Student: The site on FliS, a bacterial flagellar secretion chaperone, is a largely helical surface where leucines and a tyrosine lie among many acidic side chains. How does a nanobody cover the greasy parts while accommodating the charges?

Tutor: We can examine that one mutation at a time. All structures and effects here are computed, and none has been confirmed by experiment.

Student: The target sequence is: MYNARVKNYQREALKTRVAGADRYEIIQMLMAGAVEKMVLAKVSIEKRHLEAKAEHISKASAIIEALRGSLDFEVGGEVTENLYALYSYMLDRLLDASMQNDPAIVDEVSNLLKEIKSAWDAIPIDVRKQTLDANGADANVG

The starting nanobody is: EVQLVESGGGLVQAGGSLRLSCVASGIISDTKFMAWYRQPPGNERDWVATIHSDFTFYADSVKGRFTVSRDNAKNTLYLQMNSLEPEDTATYYCWDDRRRIWGQGTLVTVSS

Modelled complex:
Amino acid sequence: MYNARVKNYQREALKTRVAGADRYEIIQMLMAGAVEKMVLAKVSIEKRHLEAKAEHISKASAIIEALRGSLDFEVGGEVTENLYALYSYMLDRLLDASMQNDPAIVDEVSNLLKEIKSAWDAIPIDVRKQTLDANGADANVG
Amino acid sequence: EVQLVESGGGLVQAGGSLRLSCVASGIISDTKFMAWYRQPPGNERDWVATIHSDFTFYADSVKGRFTVSRDNAKNTLYLQMNSLEPEDTATYYCWDDRRRIWGQGTLVTVSS
């Protein structure tokens, strides 16, 4: 019983540490979520469910904006600049896809993000911990 | 005004190769992203490849067979297509993201 209140404080402290240590995992989940919304958007366009398409594209765009906003230019250099440009391109293309109801453009953006996610997923665990401990940047995402 | 003109399409047998060109009437070195799309006869448009600097991205259906590249000095985007299959039959279009324009298309027909 009393352990529950102490465990809650310890749990919140652990969540803070896990969130910091698992930044790579959180970004993986964001990327997977955005890909999921784009798959749903593509299906919605094909079925002419335009309100659902708009919602799915809006959610995918919000996730991609968050990924772009998470970039650290002070430690990333040219790789970070290229990734920022790539996310910005994706956002512009998602707007195009929605305005034109073009599932091929959604497919382009989805596959671009899958490539980024594949590179992110391939970072070795010891490199993830070293990068998080040193600077918190995702310099290995290309 | 910049215009994009695709060329290099034609009739080729399965297993063959073609190289498509997309020539811009203006400078493309300030365009960060360019892409190839295709539209098979009577079907929806498909994404093929995107290029940004030295980074290239491909649809799964063409990965390993197609190569996108660009020559900024010639203001030209290329698509090298190897091991062509009848399913690659389509009109191929290039996209210039900075100017938000499509080319007019070049027809590729792959016979079995």

How do they meet?

Tutor: I number each chain sequentially, without an antibody scheme. Binder F33 and F57 lie around target L86, while framework residues Y37 and W47 meet target E108. Binder K63 and R100 form salt bridges with target E115 and D96.

Student: The first step is K32R, in the binder's CDR1. What happens?

Tutor: K32 has no lasting contact with the target, and computed binding stays about level. The arginine only grazes target E81 and A85, probably too lightly to matter. The starting sequence remains the working design.

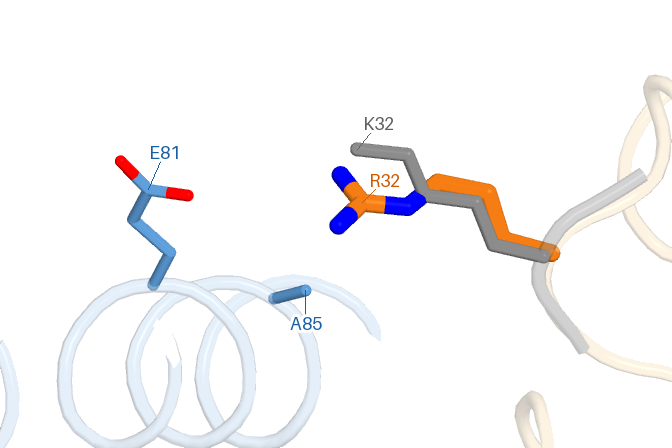
K32R beside target E81 and A85, with the old side chain gray, the new one orange and target residues blue. Dashes in these pictures mark polar contacts in a single prediction; a bond that most other predictions lack is treated as absent in the text.

Student: What about H52F, in CDR2?

Tutor: The histidine just brushes target N82 and A85. With phenylalanine, predicted affinity increases. The new ring rests against N82, A85 and L86, and binder W47 gains contact with target L112, although binder F55 leaves N82. A more hydrophobic ring probably covers this patch better. H52F joins the working design.

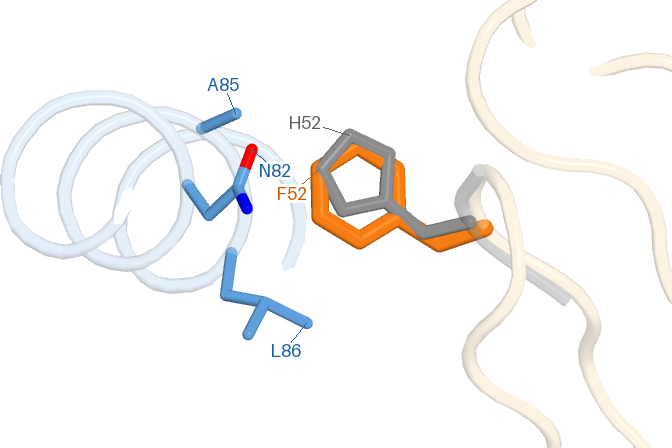
H52F with target N82, A85 and L86.

Student: Next comes F33E, in CDR1.

Tutor: F33 lies against target A85, L86 and Y89. The mutation is predicted to weaken binding greatly, and no reliable binding arrangement emerges, so I cannot describe new contacts. Replacing a ring with a negative charge on a greasy patch, near target E108, is plausibly costly. F33 stays.

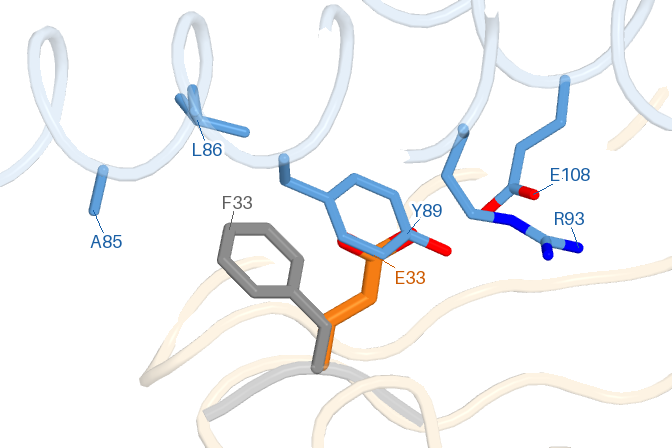
F33E, with the variant laid onto the earlier design's pose, beside target A85, L86, Y89, R93 and E108.

Student: And T50P, in CDR2?

Tutor: T50 hydrogen-bonds to target E108. Computed binding goes down sharply. The nanobody is modelled in a different pose, with the proline against target I26. Proline has no hydroxyl to offer E108 and also constrains the backbone, either of which might unsettle the original arrangement. We keep threonine.

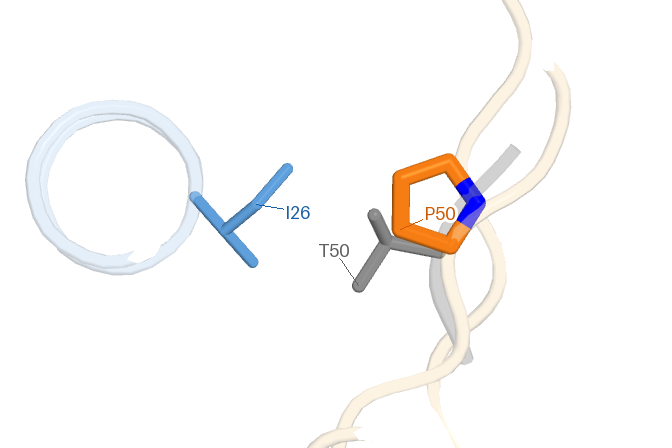
T50P near target I26, with the old binder laid onto the new pose.

Student: What does S53K do in the same loop?

Tutor: The serine makes no consistent target contact. Lysine is predicted to strengthen binding. It forms a salt bridge with target E78, and both hydrogen-bonds to and lies along N82. A long, positive side chain seems to reach partners that serine cannot. The working design now carries H52F+S53K.

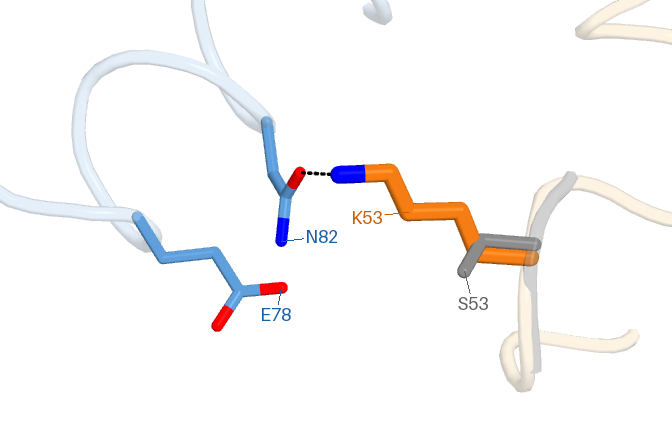
S53K with target E78 and N82.

Student: How does Y58F, also in CDR2, compare with that?

Tutor: Y58 makes only glancing contact with target N111. Predicted affinity is essentially unchanged. The phenylalanine has no regular target partner, while binder T50 picks up contact with target Y89. The tyrosine hydroxyl apparently contributes little, and the mutation is not carried forward.

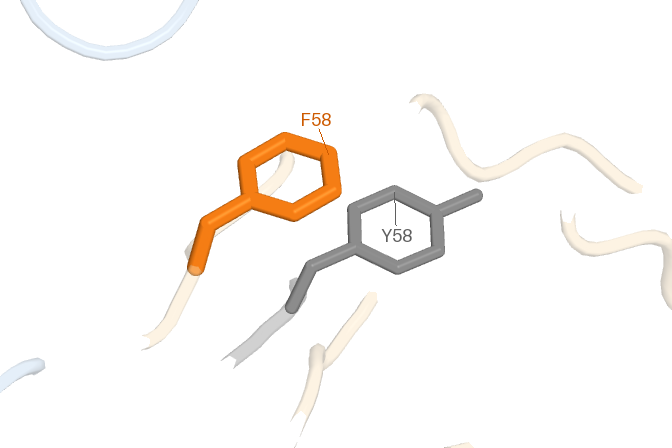
Y58F, with no target residue close enough to be drawn.

Student: Back at binder position 50, what about T50V?

Tutor: This replaces the hydroxyl that bonds to target E108 with a methyl group. Predicted affinity decreases steeply. Valine touches target Y89 and L112 but cannot make the hydrogen bond, and binder K53 no longer lies along N82. Since valine nearly matches threonine in shape, the hydroxyl looks like the important part, which also fits the proline result. T50 is retained.

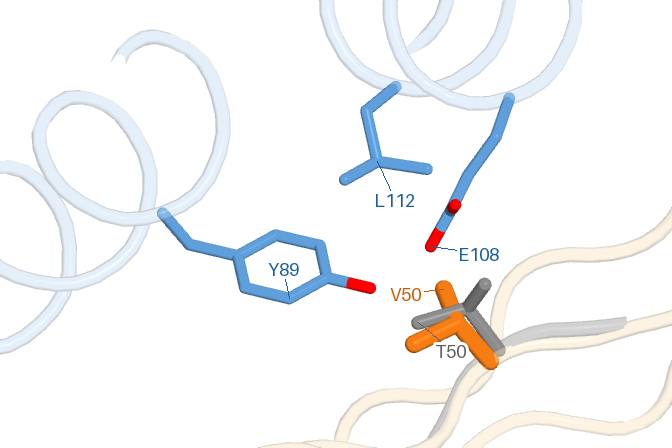
T50V among target Y89, E108 and L112.

Student: Suppose we take K53Q.

Tutor: The lysine pairs with target E78 and bonds to N82. With glutamine, computed binding goes down. The salt bridge and hydrogen bond disappear, leaving a faint touch on N82. Glutamine is fairly long but neutral, which suggests that reach alone is not enough. Lysine stays.

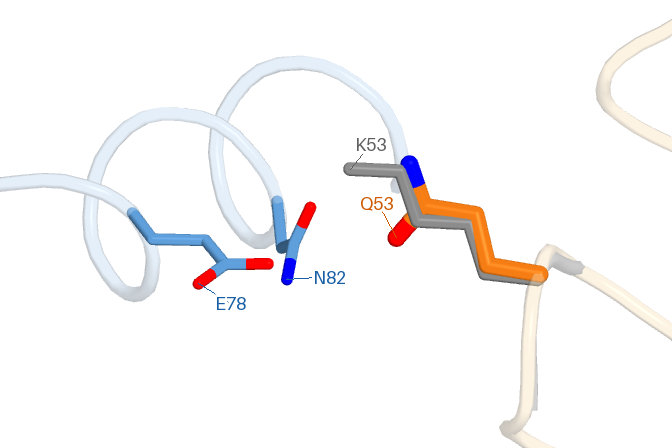
K53Q with target E78 and N82.

Student: What happens with F57L, in CDR2?

Tutor: F57 spans target L86, L112 and E115. Leucine is predicted to weaken binding. It keeps L112 and E115 but trades L86 for N111. Binder F55 reaches L112, binder K63 loses its salt bridge to E115, and binder D97 sits near the like-charged target D92. A branched side chain may fill this space less well than a flat ring, so F57 remains.

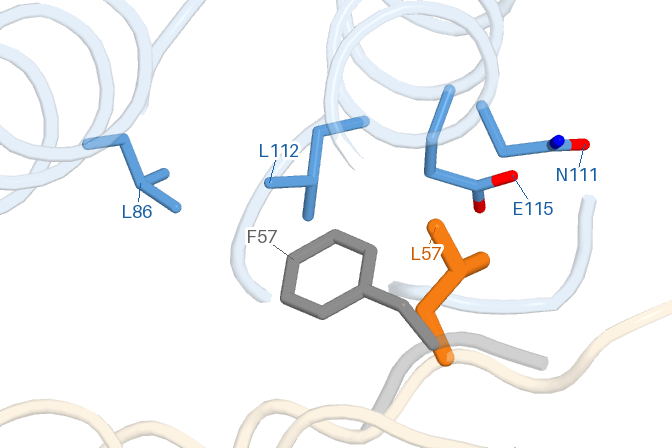
F57L with target L86, N111, L112 and E115.

Student: And K53R?

Tutor: Again we start from lysine's links to target E78 and N82. Computed binding hardly moves. Arginine keeps a hydrogen bond to N82 but shows no salt bridge with E78, so that particular pairing seems dispensable. Positive charge near an acidic surface, together with the N82 bond, could explain why both residues outdo serine and glutamine. The working design keeps lysine.

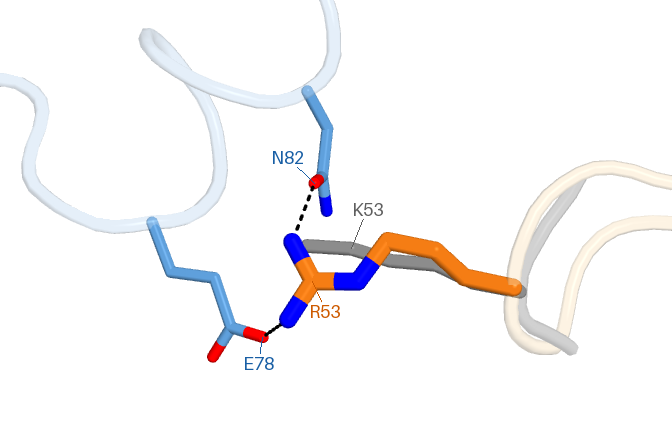
K53R with target E78 and N82.

Student: Now F33L, in CDR1.

Tutor: The phenylalanine covers target A85, L86 and Y89. Predicted affinity decreases by a large margin. Leucine holds only Y89, and binder F57 also loses contact with L86. Being hydrophobic appears insufficient here: the smaller side chain probably leaves the patch underfilled. We stay with F33.

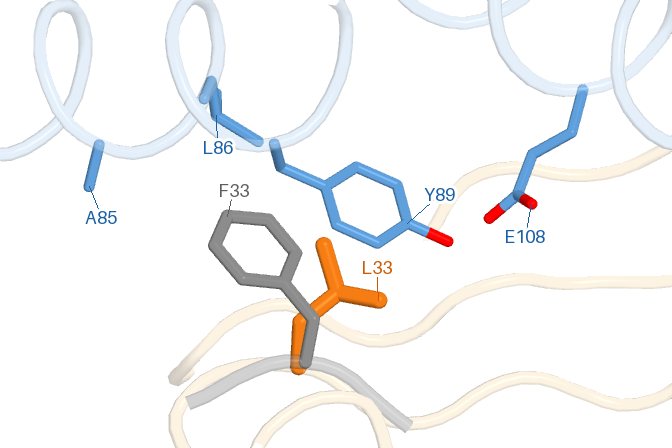
F33L with target A85, L86, Y89 and E108.

Student: What about F33W?

Tutor: This puts a bigger ring where phenylalanine meets the same A85, L86 and Y89. Computed binding goes down, though less than with leucine or glutamate. Tryptophan keeps L86 and Y89 but loses A85. Binder F52 comes off L86, and binder D97 lies close to the acidic target D96. The extra bulk may crowd its neighbours, making phenylalanine the closest fit of those tried, and it is kept.

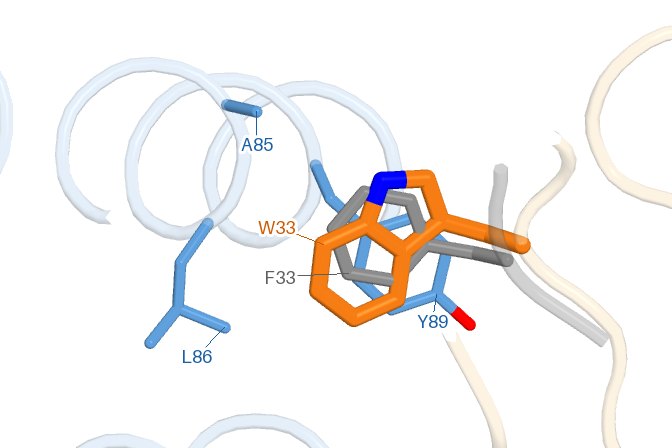
F33W with target A85, L86 and Y89.

Student: How does F57Y fare?

Tutor: It adds a hydroxyl to the ring that lies across target L86, L112 and E115. Predicted affinity holds roughly steady. Tyrosine stays on L112 and E115 without touching L86. Leucine also loses L86 yet fares worse, so the aromatic ring seems to matter more than that contact. The working design is unchanged.

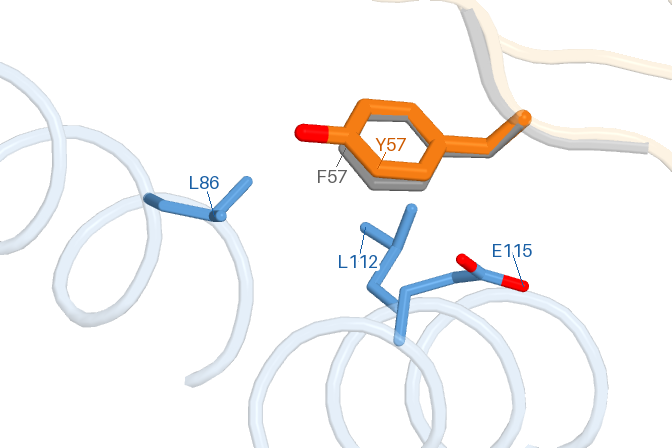
F57Y with target L86, L112 and E115.

Student: And F57N?

Tutor: Here a small amide replaces the ring on target L86, L112 and E115. This is predicted to weaken binding severely. Asparagine hydrogen-bonds to the backbone of target N111 and still touches L112, while binder F55 takes up contacts with L86, L112 and E115. Neither gain appears to compensate for losing a broad aromatic face at this position. F57 stays.

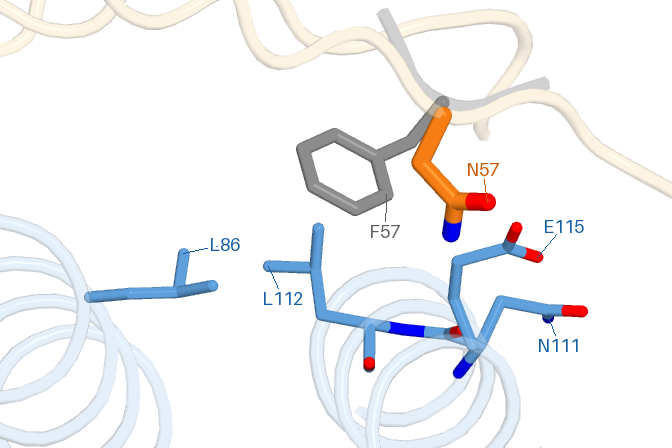
F57N with target L86, N111, L112 and E115.

Student: What does D97M do, in CDR3?

Tutor: The aspartate rests against target Y89. With methionine, computed binding goes down a long way. Methionine touches Y89 too, so the contacts do not explain the drop. Aspartate might help shape the loop, but that is conjecture. We keep D97.

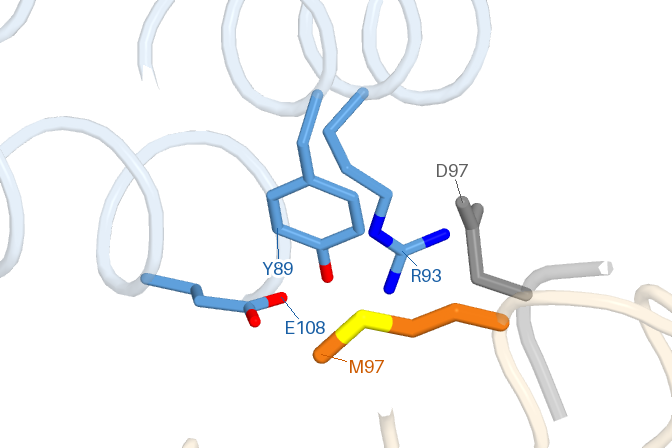
D97M with target Y89, R93 and E108.

Student: Which design comes out best overall?

Tutor: The one carrying H52F+S53K, whose predicted affinity is far higher than at the start and whose interface is modelled with confidence.

Its sequence is: EVQLVESGGGLVQAGGSLRLSCVASGIISDTKFMAWYRQPPGNERDWVATIFKDFTFYADSVKGRFTVSRDNAKNTLYLQMNSLEPEDTATYYCWDDRRRIWGQGTLVTVSS

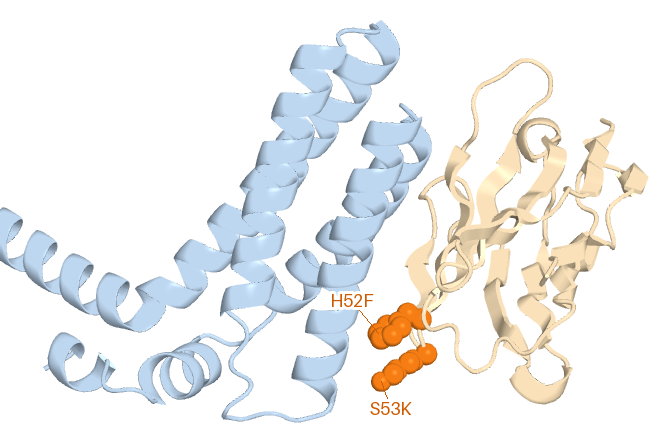
The whole final complex, with the target pale blue, the binder pale orange and the side chains that differ from the start as orange spheres.

Student: So what does this target want from a binder?

Tutor: The predictions favor an aromatic core with well-placed polar partners. Binder F33 and F52 cover the patch around target A85 and L86, with F33 extending to Y89. Binder position 57 takes phenylalanine or tyrosine against L112 and E115. Position 50 favors threonine, whose hydroxyl meets target E108, and position 53 favors lysine or arginine beside target E78 and N82.

Binder Y37, R45, W47, K63, W95 and R100 also contact the target, but no step changes them, so their individual worth is unknown. The conservative mutations at binder positions 32 and 58 make little difference.

The predictions argue against glutamate, leucine or tryptophan at binder position 33, losing the hydroxyl at 50, a neutral serine or glutamine at 53, and losing the ring at 57. They also favor leaving D97 in place over methionine, even though its contacts do not reveal why.